# Substitutions in a nanobody designed against a RelE/StbE toxin

Target, a bacterial RelE/StbE replicon stabilization toxin: MFDFQIAETKNFQKIKQSIDKNVYDKIVNIVYPQLRSNPYFGTNIKKLKGKFEGYYRYRVGNYRLFYLIEDEKVLIVVTDFRHRQNAYG

Starting nanobody, numbered sequentially along the chain: QVQLVESGGGLVRPGGSLRLSCAASGSIFIFLDLGWYRQAPGKQRELVARIMVLERIEYADSVKGRFTISRDNAKNAVYLQMNSLKPEDTAVYYCNAGHILDGRYEYWGQGTQVTVSS

Structure prediction before any mutation:
Amino acid sequence: MFDFQIAETKNFQKIKQSIDKNVYDKIVNIVYPQLRSNPYFGTNIKKLKGKFEGYYRYRVGNYRLFYLIEDEKVLIVVTDFRHRQNAYG
Amino acid sequence: QVQLVESGGGLVRPGGSLRLSCAASGSIFIFLDLGWYRQAPGKQRELVARIMVLERIEYADSVKGRFTISRDNAKNAVYLQMNSLKPEDTAVYYCNAGHILDGRYEYWGQGTQVTVSS
């Protein structure tokens, strides 16, 4: 079994200071383990198209966690976290 | 590892428009925050516009409403549409890229001259 590593961008590091602790706990304890196991497919995972081509998002309740996958490094790059009303737009 | 090449500069009259393009080489474009800076003679280089990943955009106050930055991840390109140009916009415009994980990896183009004159 081979797990991906998680890296968080400077942008995400700033955003997480304002994320509710309960939501961030879900990200670290539930979302990240699922992404490490399979960042490509899952019930809450969607590969984005159009202007966000190349990105993935994970649905966390009313929020969306955005990430990129660097296959060669087996690395998930977490970039942004947005409320669904503002996520794409 | 990333090379940036600007194009589209030139001489225009006040009120005119130019579109700057920046072509990026390399396979890591989608991991880059991109921007345009400018430097007039005798002045410090200043931010004009920045487009980060997921299209987070920032403009200098002096260009808001006149300039539009955009990026095309499929073409590895970033653009600056400049409308309602003023003589104060005269400068060398530089494309800039910064890696989203490691700020020490910063890349600059050689610049393209924009001159706004009667």

All structures and binding outcomes here were computed predictions, with no affinity measurements behind them.

## Round 1: L54H

With L54H, predicted binding deteriorated sharply relative to the starting design, which remained the running best. Leu54, in CDR2, had lain against target Phe52, Tyr55, Phe66 and Asp80, with a backbone hydrogen bond to Arg82. The variant could not be placed reliably, but a rigid, polar imidazole was plausibly a poor fit for this largely aromatic pocket.

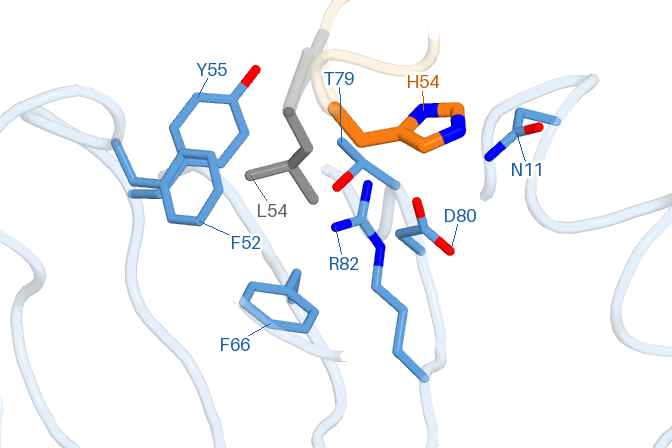
L54H overlaid on the earlier pose, with the old side chain gray, the new one orange and target residues, including Phe52, Tyr55 and Phe66, blue. These views use one predicted model apiece and draw its polar contacts as dashes; only those that persist from model to model count as bonds in the text.

## Round 2: L54R and R56Y

The computed verdict on L54R with R56Y was strongly detrimental, and both were discarded. In CDR2, Arg56 had formed a salt bridge with target Asp80, despite the like charge of Arg82 nearby. No dependable complex emerged. Tyrosine could not supply that bridge, and arginine at 54 brought charge to an aromatic site, so either could have been responsible.

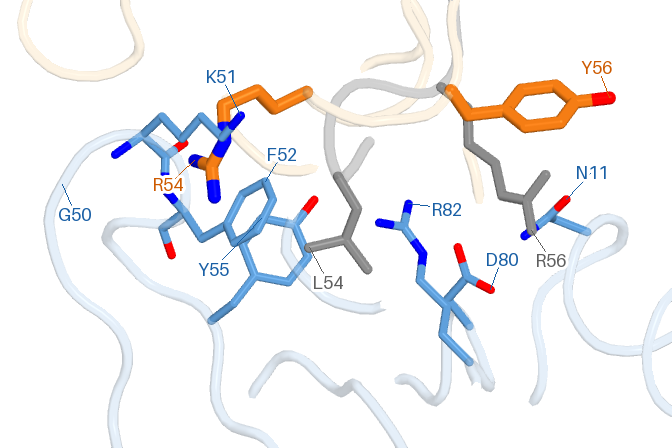
L54R and R56Y overlaid on the earlier pose, with target Phe52, Tyr55, Asp80 and Arg82.

## Round 3: I100Y

I100Y yielded a binder expected to grip the target far less firmly than the running best, and was rejected. Ile100, in CDR3, had rested on Thr9 and Val77, both small target side chains. The variant's placement was uncertain, although a bulky ring may simply have lacked room there.

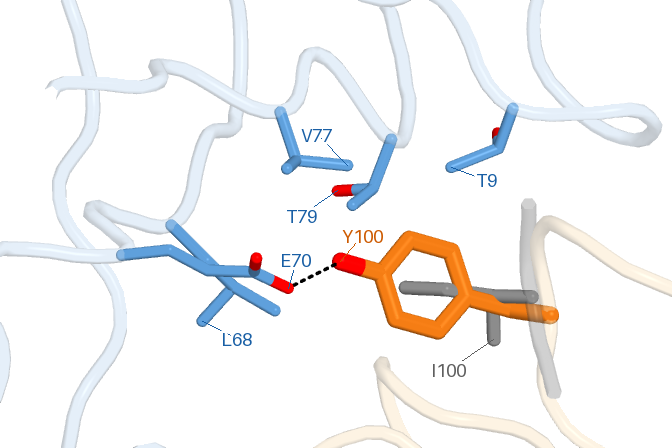
I100Y with target Thr9, Leu68 and Val77.

## Round 4: R56G

R56G was predicted to be strongly affinity-lowering and was not kept. Glycine removed the side chain that had paired with target Asp80, and no convincing binding arrangement was found. This single change showed that Arg56 mattered, whether through charge, reach or the loop stability that glycine can undermine.

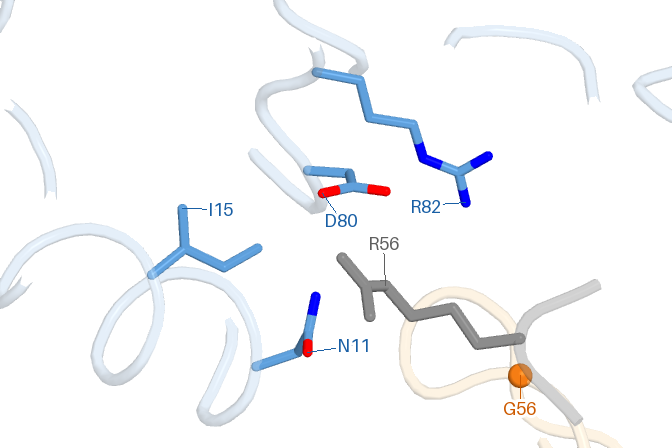
R56G with target Asn11, Asp80 and Arg82.

## Round 5: L54M and I100V

With L54M and I100V, modelled affinity improved, and the variant became the running best. Met54 retained leucine's contacts, added packing against target Arg82 and gained a backbone hydrogen bond to Tyr55. Val100 still touched target Thr9 but no longer reached Val77, and binder Glu55 lost contact with target Phe52. Flexible, nonpolar methionine may have settled better into the pocket, though neither substitution was tested alone.

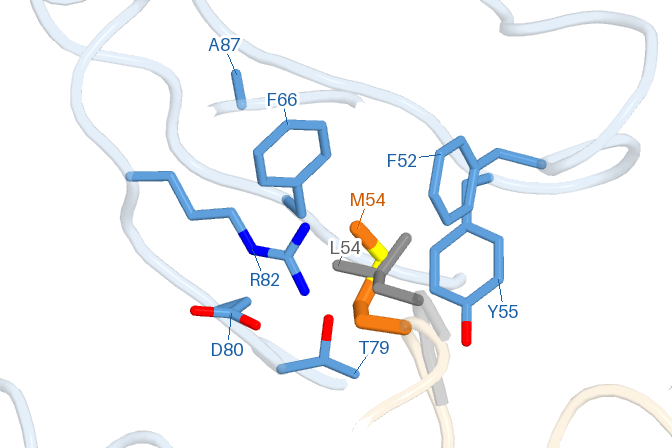
L54M with target Phe52, Tyr55, Phe66, Asp80 and Arg82.

## Round 6: R56D and L101I

Under R56D and L101I, predicted binding deteriorated severely, leaving the running best unchanged. Arg56 had bridged to target Asp80 and hydrogen-bonded to Asn11, while Leu101 in CDR3 had covered target Ala7, Thr9 and Val77. The variant had no trustworthy pose. Repulsion between the new aspartate and Asp80 was a plausible cause, but the isoleucine's share was unknown.

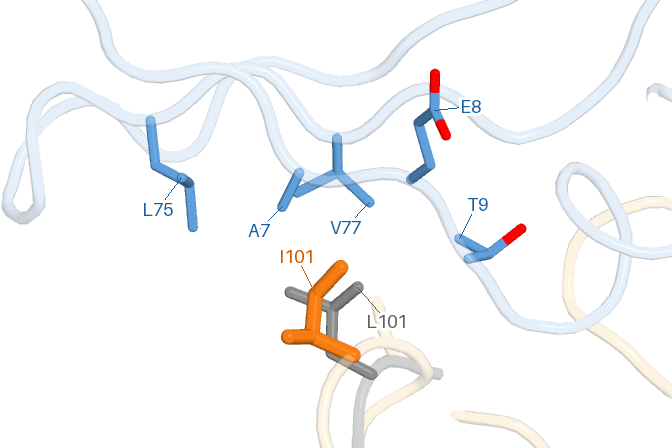
L101I with target Ala7, Thr9 and Val77.

## Round 7: F31V and G103W

F31V with G103W was judged detrimental in the predictions and was dropped. Phe31, in CDR1, had spanned target Leu68, Ile69 and Glu70, whereas valine reached only Glu70. In CDR3, Trp103 lay against target Lys10, which glycine had only grazed, and binder Glu55 lost a salt bridge with target Lys51. The tryptophan's added contact seemingly did not offset these losses.

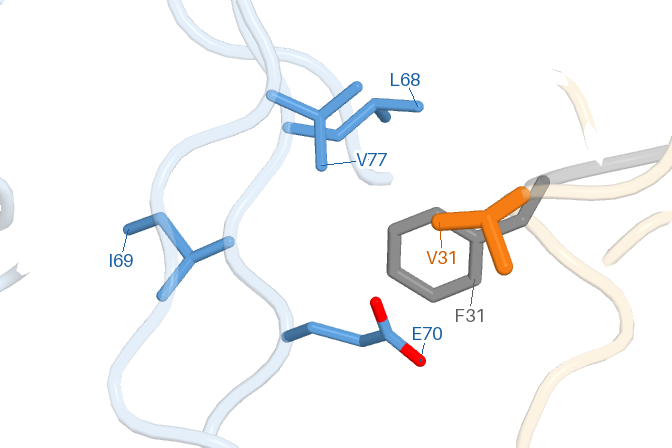
F31V with target Leu68, Ile69, Glu70 and Val77.

## Round 8: M52I and G103S

M52I and G103S gave a binder expected to hold the target more firmly, and both were carried forward. In CDR2, Met52 had lacked a consistent partner, whereas Ile52 packed against target Asn11. Ser103, like glycine, only brushed target Lys10. The new packing offered one explanation, but the paired changes could not be credited separately.

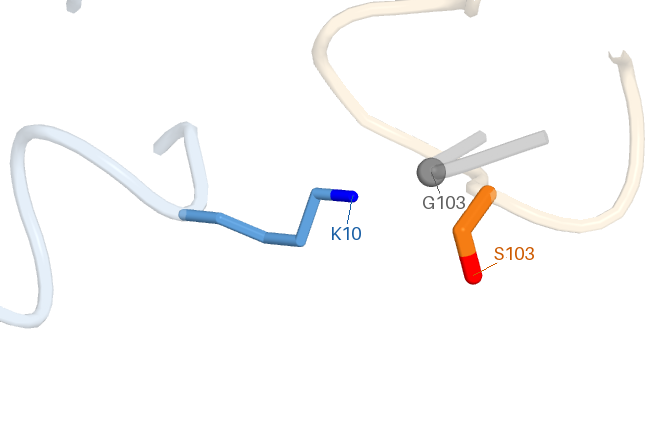
G103S with target Lys10.

## Round 9: I30V and V53P

The I30V and V53P variant was classed as lowering predicted affinity and was set aside. In CDR1, Ile30 had touched target Gly54, Tyr55 and Leu68, of which valine retained only Leu68. In CDR2, proline exchanged Val53's contact with target Thr79 for one with Tyr55. Reduced coverage or proline's backbone constraint might have accounted for the decline.

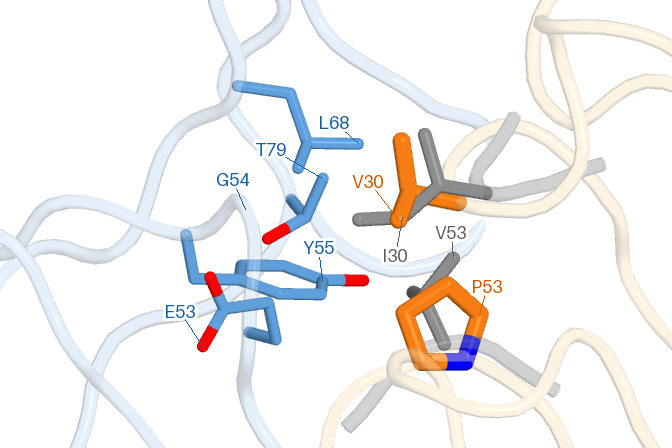
I30V and V53P with target Gly54, Tyr55, Leu68 and Thr79.

## Round 10: M54V and R56L

With M54V and R56L, computed affinity fell far below that of the running best, which stood. Val54 touched target Lys51, Phe52 and Tyr55 but lost Phe66, Asp80, Arg82 and both backbone hydrogen bonds, suggesting that it was too short for the pocket. Leu56 gave up the Asp80 salt bridge and merely skimmed target Asn11. Binder Val53 also parted from target Thr79, so the losses extended across CDR2.

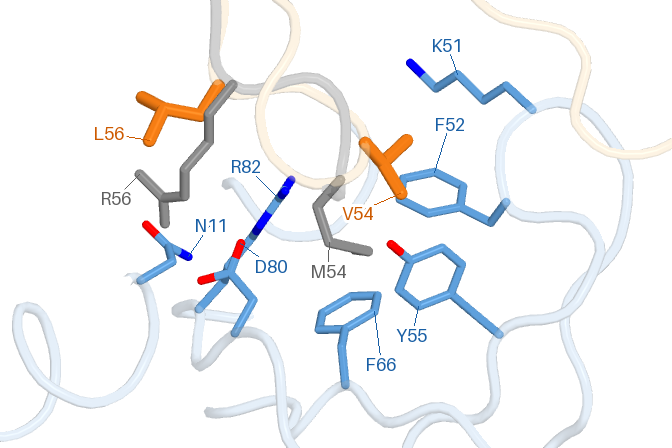
M54V and R56L with target Asn11, Phe52, Tyr55, Phe66 and Asp80.

## Round 11: R56S and L101I

Predicted binding again deteriorated greatly with R56S and L101I, and neither was retained. Ser56 lost the bridge to target Asp80 and found no lasting replacement, whereas Ile101 preserved leucine's contacts with target Ala7, Thr9 and Val77. Together with R56G, this pointed toward the missing arginine, without establishing that isoleucine was harmless.

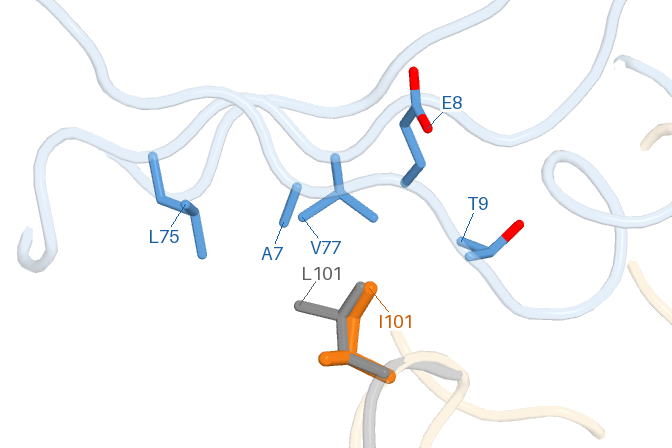
L101I with target Ala7, Thr9, Leu75 and Val77.

## Round 12: I30R and G98D

The computed verdict on I30R with G98D was beneficial, making this the running best. Arg30 kept isoleucine's contact with target Leu68 but not those with Gly54 and Tyr55. In CDR3, where Gly98 had made no regular contact, aspartate formed a salt bridge with target Lys10, and binder Asp33 in CDR1 gained another to the same lysine. Surrounding that positive charge with carboxylates was an attractive explanation, although Arg30 may also have contributed.

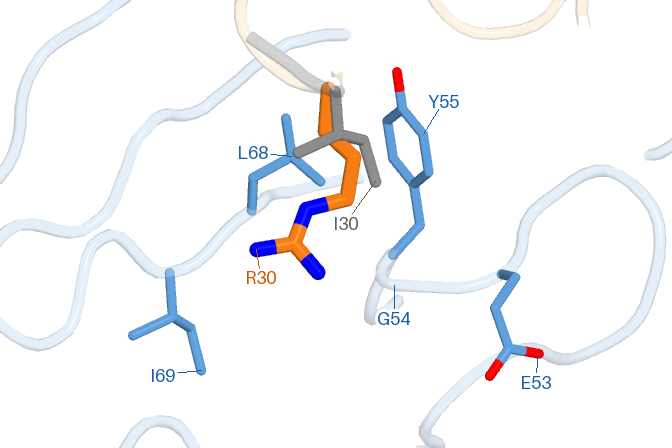
I30R with target Gly54, Tyr55 and Leu68.

## Round 13: R56I

R56I produced a binder predicted to grip less firmly than the running best, and arginine was retained. Arg56 had both packed against and formed a salt bridge with target Asp80, while isoleucine made only glancing contact with Asp80 and Asn11. A shorter, nonpolar side chain appeared ill suited to these polar neighbours, even though it removed the like-charge encounter with target Arg82.

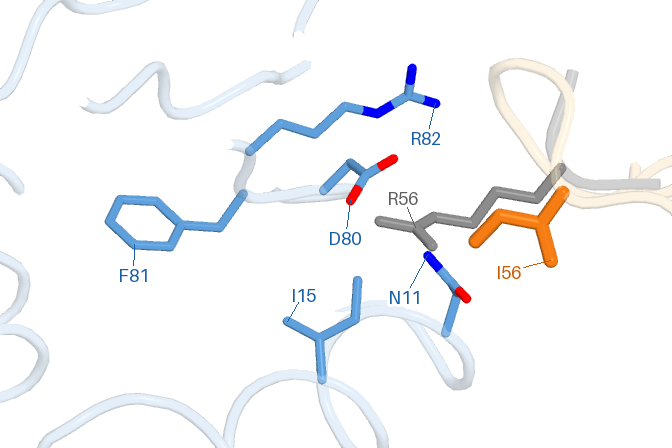
R56I with target Asn11, Asp80 and Arg82.

## Round 14: D98N and S103N

D98N with S103N was predicted to be affinity-lowering and was rejected. Asn98, similar in size to aspartate but neutral, lost the salt bridge and any steady hold on target Lys10. Asn103 preserved the hydrogen bond that Ser103 by then made to this lysine, and added packing. Binder Arg30 and Glu55 gained contacts with target Gly54 and Phe52, respectively. That these gains did not suffice suggested, without proving, that the charge at 98 mattered.

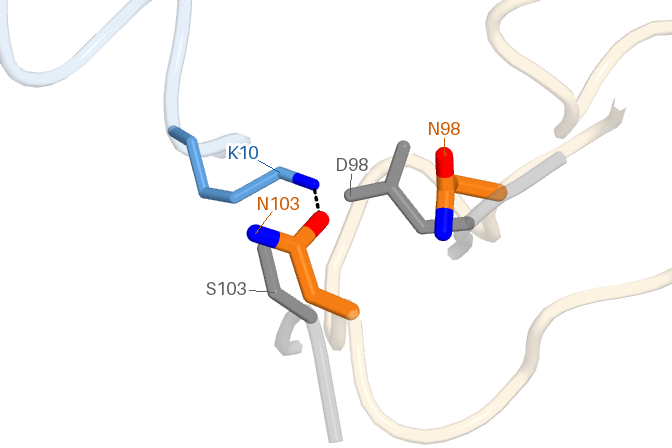
D98N and S103N with target Lys10.

## Round 15: V53G

V53G improved modelled affinity over the running best and was adopted. Val53 had pressed against target Asn11, Tyr55 and Thr79, whereas glycine only lightly met Asn11, Tyr55 and Asp80. The backbone hydrogen bond from binder Met54 moved from target Arg82 to Asp80, against which Met54 also packed, and binder Arg30 gained contact with target Gly54. Binder Arg56 lost both its Asp80 bridge and its proximity to Arg82. Removing the side chain may have let CDR2 settle differently, and that salt bridge was evidently dispensable in this arrangement.

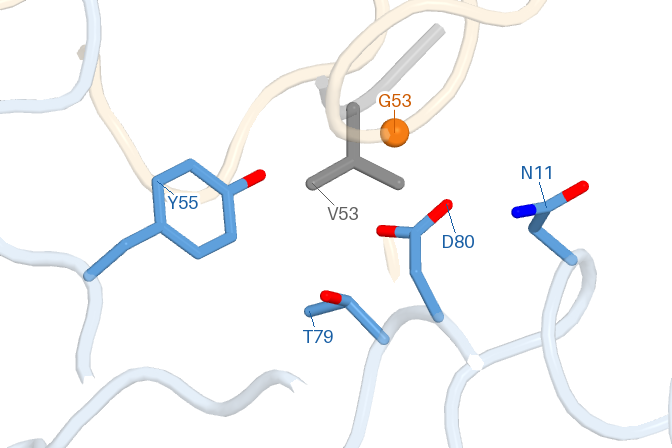
V53G with target Asn11, Tyr55, Thr79 and Asp80.

## Round 16: S103G

Predicted binding deteriorated with the reversion S103G, so serine stayed. Glycine could not reproduce the hydrogen bond to target Lys10, and the bridge from binder Asp33 to that lysine also vanished. A new hydrogen bond from binder Glu55 to the backbone of target Gly89 did not compensate. This isolated a benefit of Ser103 in this background, perhaps in holding Lys10 among its acidic partners.

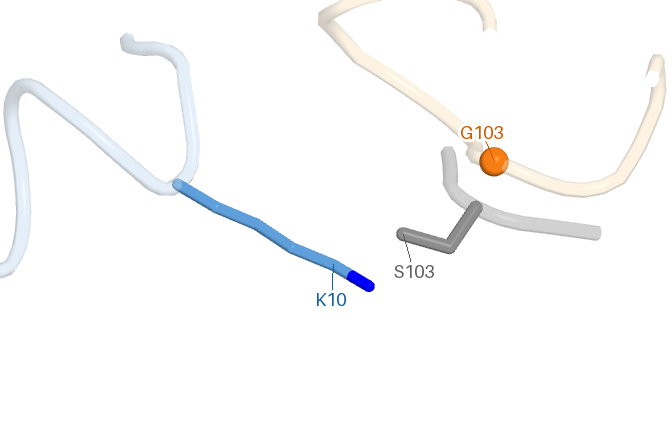
S103G with target Lys10.

## Round 17: I52M and E55G

I52M with E55G was assessed computationally as highly detrimental and was discarded. Met52 touched target Asn11 as isoleucine had, but Gly55 lost glutamate's packing on target Phe52 and only grazed Arg82. Binder Met54 switched its backbone bond back to target Arg82, while binder Arg56 regained target Asp80 and touched Ile15. Binder Phe31 lost target Ile69, and binder Asp33 lost target Lys10. These scattered changes suggested a shifted binder but did not identify the substitution responsible.

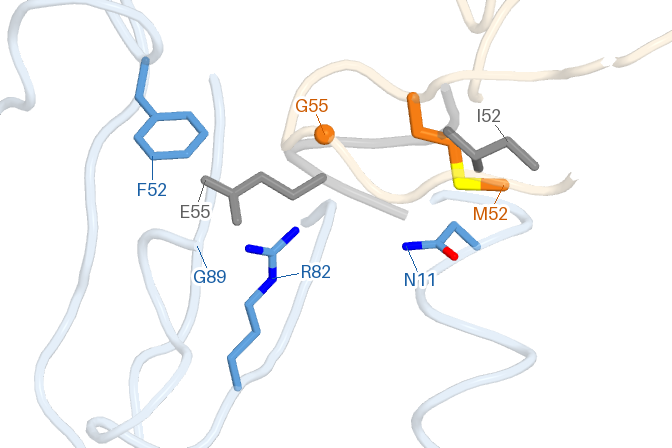
I52M and E55G with target Asn11, Phe52, Arg82 and Gly89.

## Round 18: F31L and S103W

F31L and S103W yielded a binder expected to hold the target much less firmly, and neither was kept. Leu31 retained target Glu70 and Val77 but lost phenylalanine's contacts with Leu68 and Ile69. Trp103 abandoned serine's hydrogen bond to target Lys10, and the salt bridges from binder Asp33 and Asp98 both disappeared. The indole may have disrupted this polar cluster, compounding the poorer coverage at 31.

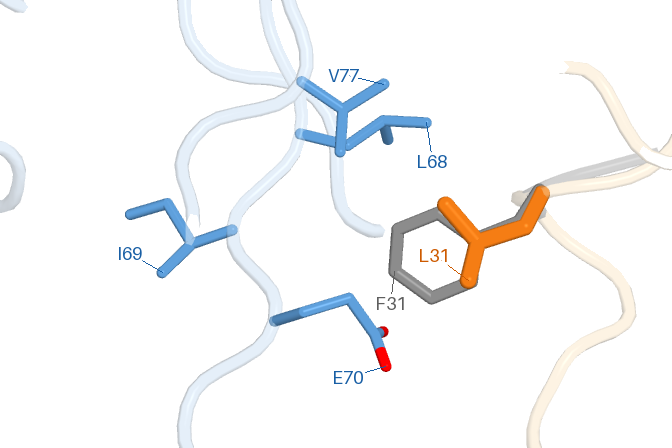
F31L with target Leu68, Ile69, Glu70 and Val77.

## Round 19: L101F

L101F was classed as affinity-lowering in the model, and leucine was retained. Phe101 still touched target Ala7 and Val77 but lost Thr9. A flat ring apparently followed this strand surface less well than a branched aliphatic side chain.

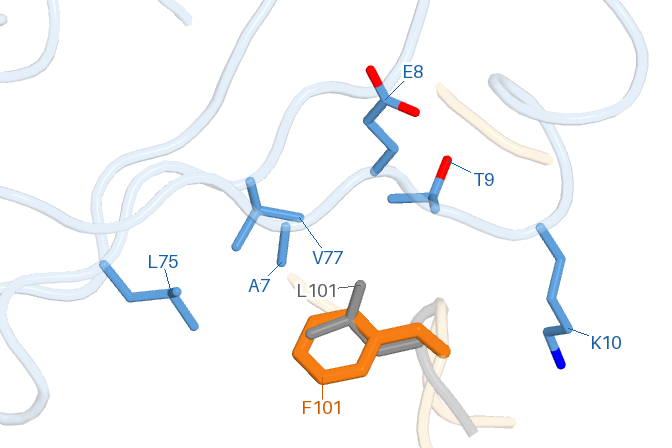
L101F with target Ala7, Thr9 and Val77.

## The final design

The best design overall was that of round 15, carrying I30R, M52I, V53G, L54M, G98D, I100V and G103S. It was predicted to bind far better than the start, with a confidently modelled interface.

Final sequence: QVQLVESGGGLVRPGGSLRLSCAASGSIFRFLDLGWYRQAPGKQRELVARIIGMERIEYADSVKGRFTISRDNAKNAVYLQMNSLKPEDTAVYYCNADHVLDSRYEYWGQGTQVTVSS

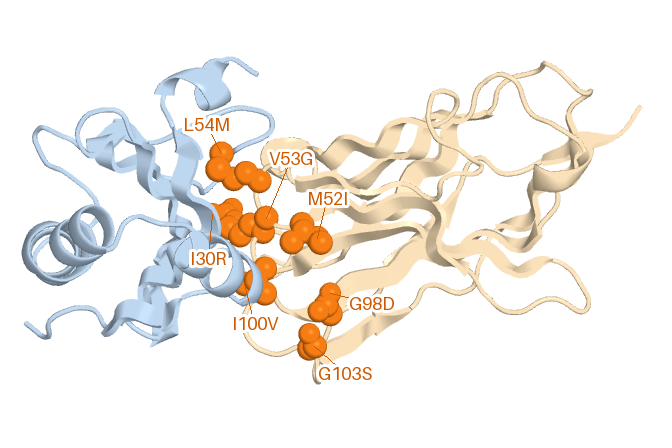
The final complex, with the target pale blue, the binder pale orange and side chains differing from the start shown as orange spheres.

## What the target asked of a binder

The predictions favored nonpolar side chains of suitable shape at three sites. These were methionine at binder position 54, against target Phe52, Tyr55 and Phe66; phenylalanine at 31, across target Leu68, Ile69, Glu70 and Val77; and leucine at 101, on target Ala7, Thr9 and Val77. Histidine at 54 and aromatic rings at 100 or 101 were disfavored individually. Smaller residues at 31, and valine or arginine at 54, fared poorly but were tested only in pairs.

Around target Lys10, the predictions favored acidic and small polar partners. Binder Asp33 and Asp98 supplied salt bridges, Ser103 a hydrogen bond, and the backbones of His99 and Val100 further hydrogen bonds. Glycine at 103 was unfavorable, as were both variants with tryptophan there.

In CDR2, the predictions favored glycine over valine at 53, alongside Ile52 on target Asn11 and Glu55 on target Phe52. Every variant lacking Arg56 fared worse, although all preceded V53G. In the final model this arginine hydrogen-bonded to target Asn11, near the like charge of Lys14, so its value could not be reduced to the Asp80 bridge. Binder Arg30 lay on target Gly54 and Leu68, and framework Asp72, Asn73 and Ala74, never varied, met the target loop at Gly50, Lys51 and Glu53. Overall, the predictions favored a compact, polar setting for Lys10 and well-fitted nonpolar packing elsewhere, with little reward for added aromatic bulk.